Q: The target is a DUF2380 domain-containing protein from Alphaproteobacteria: MSHQLFLGALACALLLGAPARADQLPVAVFDIEFINFSQEAEFGATNEAEQARARMLSVAFRDLLQESGRYKLVDMAAAQDDIELHGNPFRCNACESKIARSLGAERSFTGGVQKLSVLVQTIIIRERDASTGEILAQYQTDIRGNTDVAWRRGLEWLMRNRMLPGTAALDIE

The starting minibinder is: SEEAKKALYKALRAAKKLPTVREKAKAIDEAYKEFVDGGLVTKEEIVDAVFDEFADLSKKRKAAAASEDGDAEVRKFLQ

A: Every structure and effect on binding described here is computed rather than measured.

Q: Does histidine in place of the binder's Arg61 compromise recognition of the target?

A: No, predicted recognition improves greatly, and this variant becomes the incumbent. On helix 3, arginine forms a salt bridge with target Asp142 and a hydrogen bond with Thr122. Histidine gives up both, but bonds to target Gln114 while staying against Leu116 and Thr122. A compact ring may suit this partly nonpolar patch better than a long, charged chain.

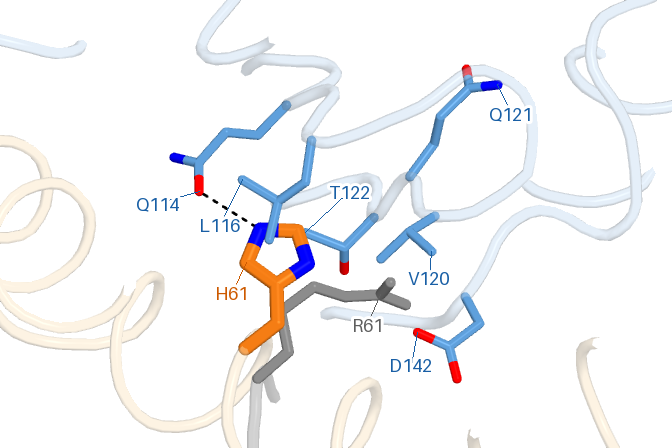
Histidine (orange) in place of Arg61 (gray), with target Gln114, Leu116, Thr122 and Asp142 in blue. Each close-up shows one of several predicted models, with close polar atoms joined by dashes; only those that persist from model to model count as bonds in the text.

Q: True or false: with glutamate in place of Ala25, the binder no longer binds as well as the incumbent.

A: True, it is predicted to bind far less well. Ala25, on helix 2, only grazes target Leu116 and Ser117. The variant yields no reliable pose, so poor room for a larger, charged group is only an inference.

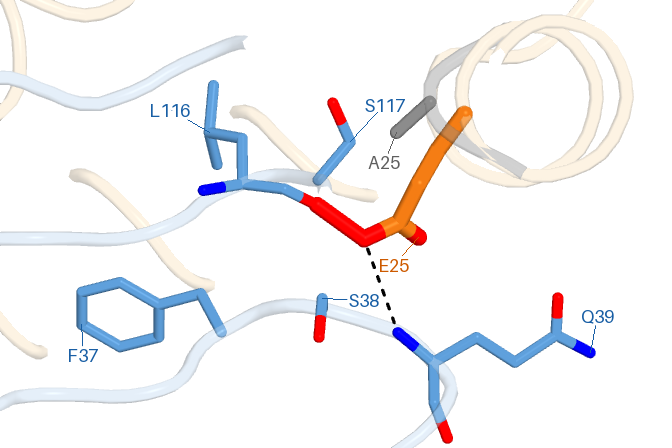
Glutamate in place of Ala25, with target Phe37, Leu116 and Ser117.

Q: Is the variant with glutamine in place of His61 worth pursuing?

A: No, its computed binding is worse. Glutamine still lies against target Leu116 and Thr122 and bonds to the backbone of Gln114, but the binder loses links to target Arg144 and Gln140 elsewhere. Hydrogen bonding alone apparently cannot replace the ring.

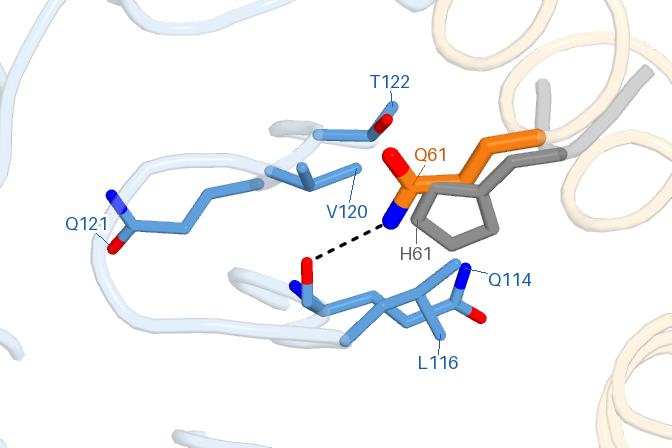
Glutamine in place of His61, with target Gln114, Leu116 and Thr122.

Q: Is binding impaired by glutamine in place of Phe51?

A: No, predicted binding is preserved, though the incumbent stays. The helix 3 phenylalanine rests on target Asp142 and Arg144. Glutamine keeps only Arg144 and adds a hydrogen bond to it, while binder Val47 leaves target Leu119. The new bond may offset the lost packing.

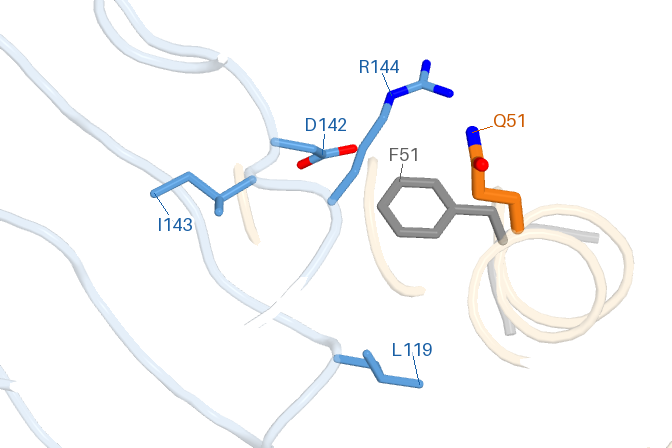
Glutamine in place of Phe51, with target Asp142 and Arg144.

Q: Do tyrosine in place of Lys43 and tryptophan in place of Asp48 compromise recognition?

A: Yes, modelled recognition suffers. Where lysine merely brushes target Thr147, tyrosine meets Leu119, Gly145 and Thr147 and bonds to the Asn146 backbone. Tryptophan, however, forfeits the salt bridge to target Arg144, and other helix 3 contacts disappear. Neither edit can be blamed separately.

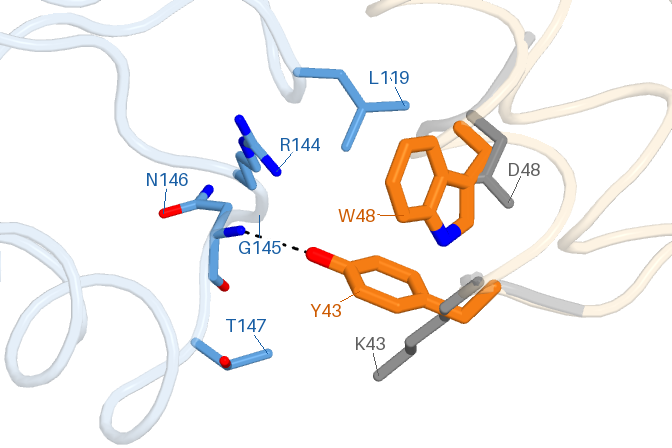
Tyrosine in place of Lys43 and tryptophan in place of Asp48, with target Arg144, Asn146 and Thr147.

Q: True or false: with lysine in place of Leu78, binding falls below the incumbent's.

A: True, it is expected to fall far below. Leu78, on helix 4, nestles against target Phe37 and Leu116. No dependable pose emerges for lysine, but burying a charge against these hydrophobic residues is probably costly.

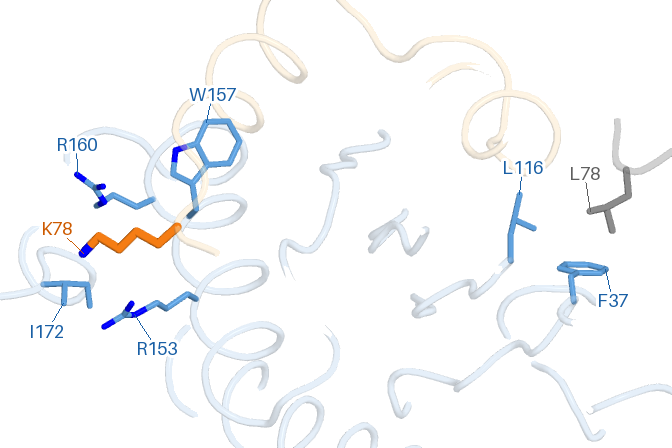
Lysine in place of Leu78, overlaid on the incumbent's pose, with target Phe37 and Leu116.

Q: Is tyrosine in place of Glu68 worth pursuing?

A: No, it is predicted to bind worse. This loop glutamate pairs with target Arg128 and leans on Ile135. Tyrosine abandons both to pack and hydrogen-bond with target Asn93, apparently a poor exchange.

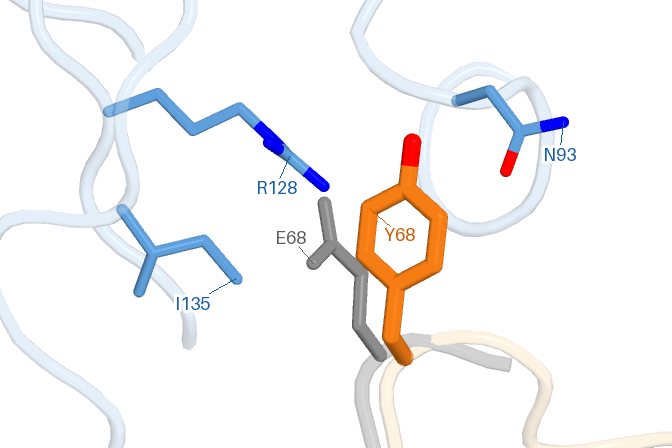
Tyrosine in place of Glu68, with target Asn93, Arg128 and Ile135.

Q: Is binding impaired by leucine in place of Phe51 together with valine in place of Ala66?

A: Yes, computed binding is impaired. Valine adds packing against target Ile124 and Gln140, but leucine loses touch with target Asp142. The binder also loses Asp48's salt bridge, Val47's contact with target Leu119 and Lys62's backbone hydrogen bond. Each edit's share is unresolved.

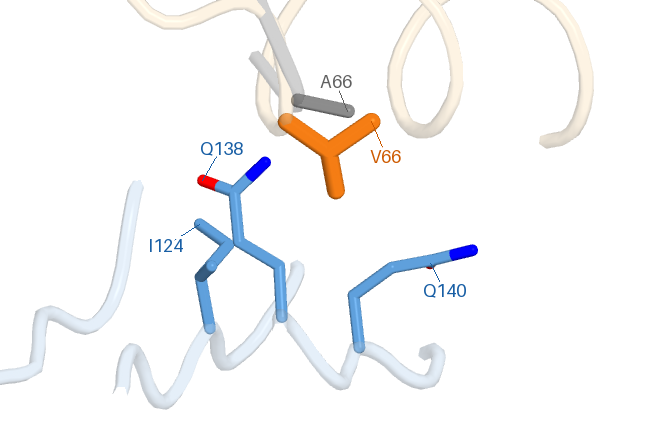
Valine in place of Ala66, with target Ile124, Gln138 and Gln140.

Q: Does glutamate in place of Lys43 compromise recognition?

A: No, predicted recognition improves, making this the incumbent. Lysine hardly reaches target Thr147, whereas glutamate settles against it and bonds to the backbone of Asn146, which binder Tyr32 now also touches. Carboxylates readily accept backbone hydrogen bonds, so this may anchor helix 3 to the target loop.

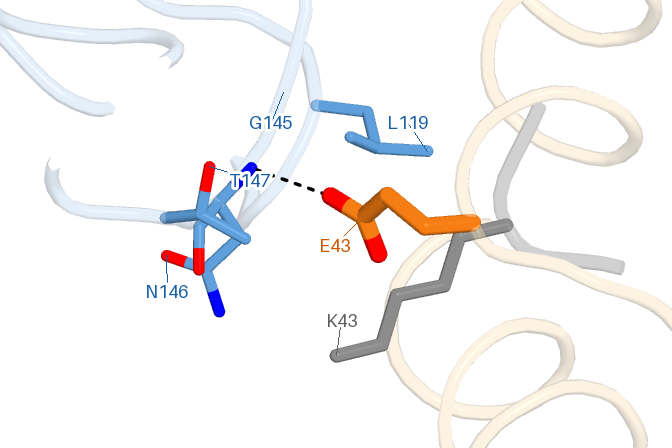
Glutamate in place of Lys43, with target Asn146 and Thr147.

Q: True or false: with arginine in place of Lys62, the binder no longer matches the incumbent.

A: False; it is modelled to bind about as well, and the incumbent stands. Either helix 3 residue forms a salt bridge with target Asp142 and bonds through its backbone to Gln140. Arginine's extra packing on Gln140 makes little evident difference.

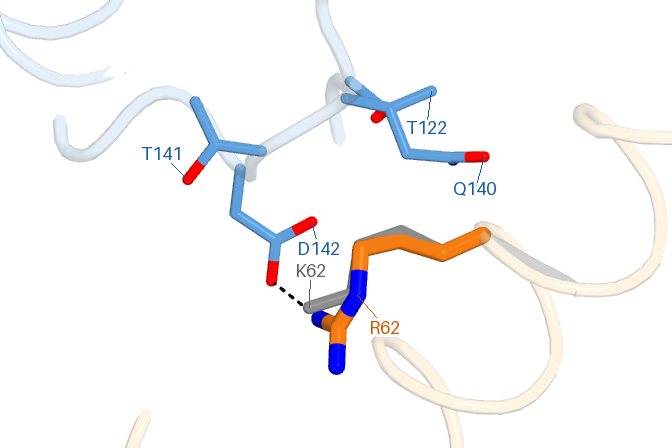
Arginine in place of Lys62, with target Gln140, Thr141 and Asp142.

Q: Is aspartate in place of Lys26 worth pursuing?

A: Not for predicted binding, which is essentially unchanged. Both side chains touch target Gln39 from helix 2. That partner is neutral, which may explain why reversing the charge matters so little.

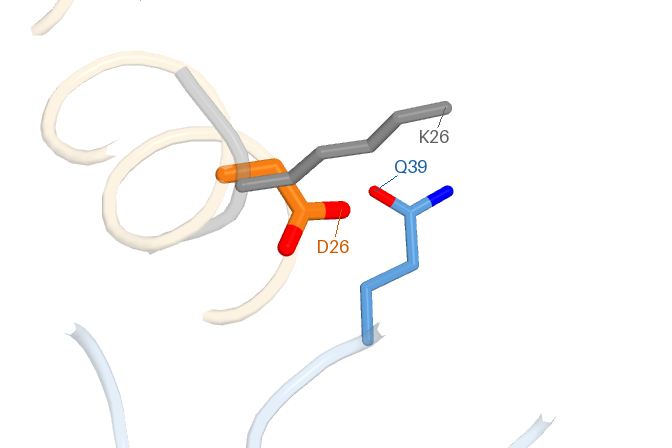
Aspartate in place of Lys26, with target Gln39.

Q: Is binding impaired by arginine in place of Lys62 plus proline in place of Glu68?

A: No, computed binding is preserved, without displacing the incumbent. Arginine retains the pairing with target Asp142. Proline loses the salt bridge to target Arg128 but stays on Ile135, suggesting that this bridge is dispensable.

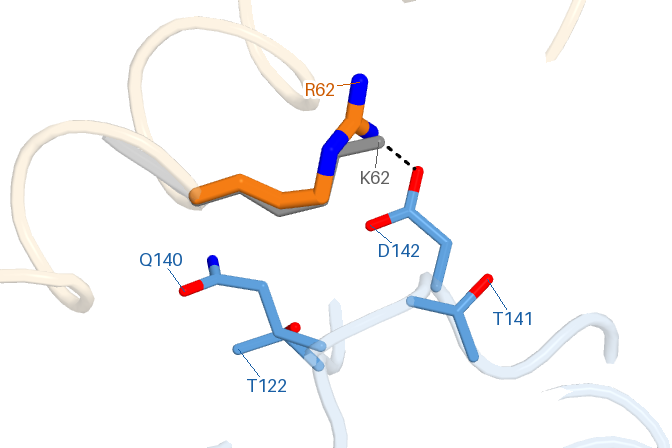
Arginine in place of Lys62, with target Thr122, Gln140 and Asp142.

Q: Do isoleucine in place of Glu68 and phenylalanine in place of Val74 compromise recognition?

A: Yes, recognition is predicted to weaken. Isoleucine trades target Arg128 and Ile135 for a backbone hydrogen bond to Arg91. Phenylalanine keeps valine's target partners, Phe37 and Gln114, but binder Phe77 and Leu78 come off target Leu116. Extra bulk might shift helix 4, though either edit could be responsible.

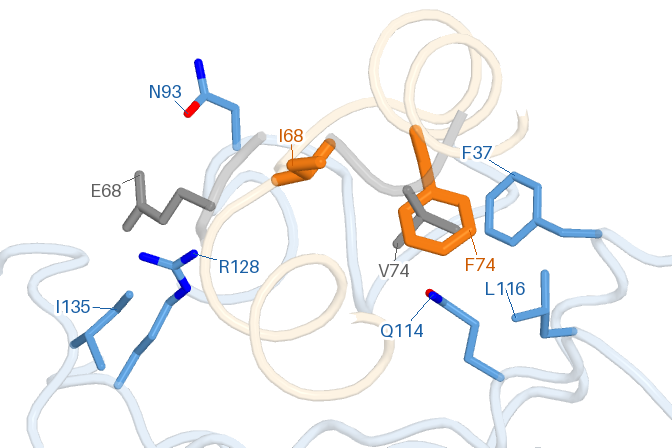
Isoleucine in place of Glu68 and phenylalanine in place of Val74, with target Phe37, Gln114, Arg128 and Ile135.

Q: True or false: with tyrosine in place of Lys62, the binder no longer binds as well.

A: True, it is expected to bind less well. Tyrosine adds a bond to the backbone of target Gln140 but loses Thr141 and the Asp142 salt bridge, while binder His61 and Val74 lose contacts with target Gln114. Position 62 seems to need a positive charge.

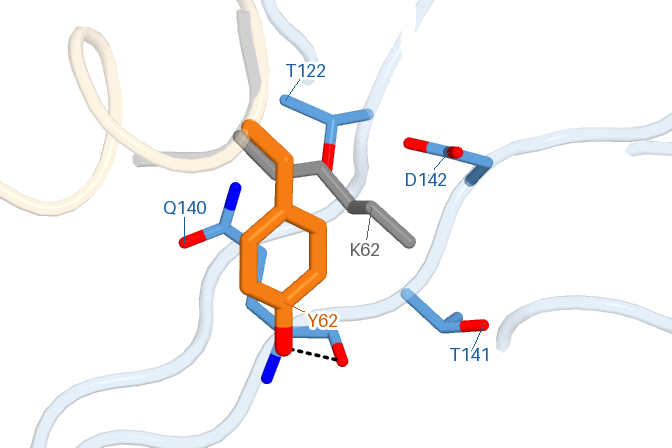
Tyrosine in place of Lys62, with target Gln140, Thr141 and Asp142.

Q: Is tryptophan in place of Ile28 worth pursuing?

A: No, modelled binding is far worse. Isoleucine only skims target Ser117, Leu119 and Val120. Tryptophan presses on Val120, but binder Ala25 leaves target Leu116 and binder Asp29 loses its hydrogen bond to target Ser117. The large ring may wedge helix 2 away.

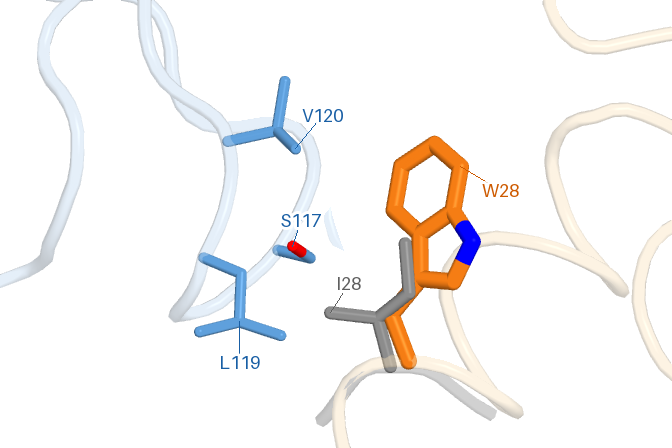
Tryptophan in place of Ile28, with target Ser117, Leu119 and Val120.

Q: Is binding impaired by isoleucine in place of Ser58 with arginine in place of Lys62?

A: Not at all; predicted binding is enhanced, and both edits enter the incumbent. Serine scarcely meets target Val120 and Asp142, whereas isoleucine packs against both. Arginine keeps the salt bridge and adds packing on target Thr122 and Gln140, though its backbone bond goes. Since arginine alone changes little, the gain probably comes from isoleucine filling space beside helix 3, perhaps with arginine's help.

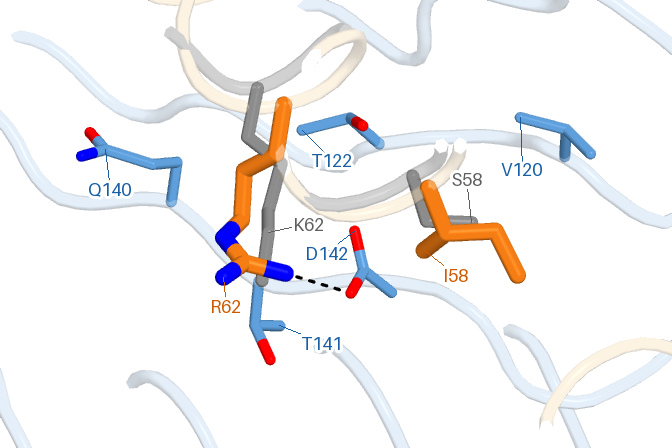
Isoleucine in place of Ser58 and arginine in place of Lys62, with target Val120, Thr122, Gln140 and Asp142.

Q: Do glutamate in place of Lys33 and phenylalanine in place of His61 compromise recognition?

A: No, computed recognition is about the same, so the incumbent remains. Neither residue at position 33, on helix 2, makes lasting target contact. Phenylalanine replaces histidine's hydrogen bonds to target Gln114 and Thr122 with packing and stays on Leu116 and Val120. This suggests that the ring matters more than those bonds.

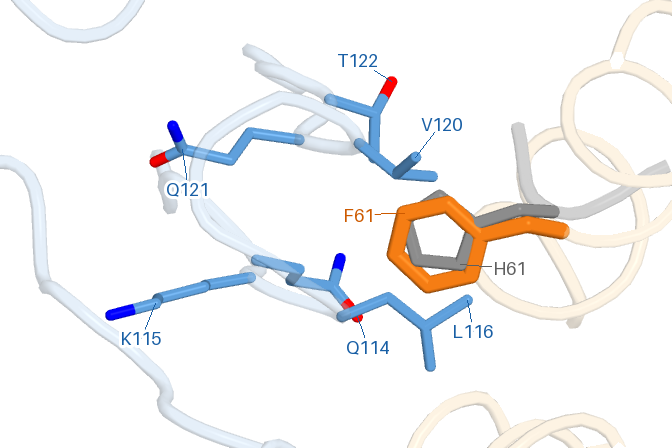
Phenylalanine in place of His61, with target Gln114, Leu116, Val120 and Thr122.

Q: Which design ranks best overall?

A: The one carrying Glu43, Ile58, His61 and Arg62, predicted to bind far better than the start: SEEAKKALYKALRAAKKLPTVREKAKAIDEAYKEFVDGGLVTEEEIVDAVFDEFADLIKKHRAAAASEDGDAEVRKFLQ

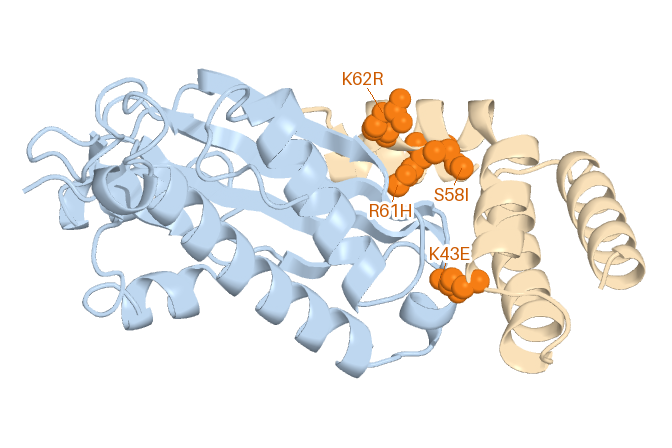
The whole complex, with the target pale blue, the binder pale orange and side chains differing from the start as orange spheres.

Q: What does this target want from a binder?

A: On helix 3, the predictions favor a ring at 61 against target Gln114 and Leu116, isoleucine at 58 over Val120, a positive charge at 62 facing Asp142, and glutamate at 43 beside the Asn146 backbone. They favor keeping nonpolar cover, with binder Leu78 on target Phe37 and Leu116, and a loop residue at 68 that stays on target Ile135. The best model also gathers binder Tyr32, Ile46, Val47 and Val50 around target Leu119, though no trial varies them.

Binder positions 26, 33 and 51 appear to tolerate some change. The predictions argue against lysine at 78, tyrosine at 62 or 68, and glutamate at 25 or tryptophan at 28, where light contact does not seem to mean spare room.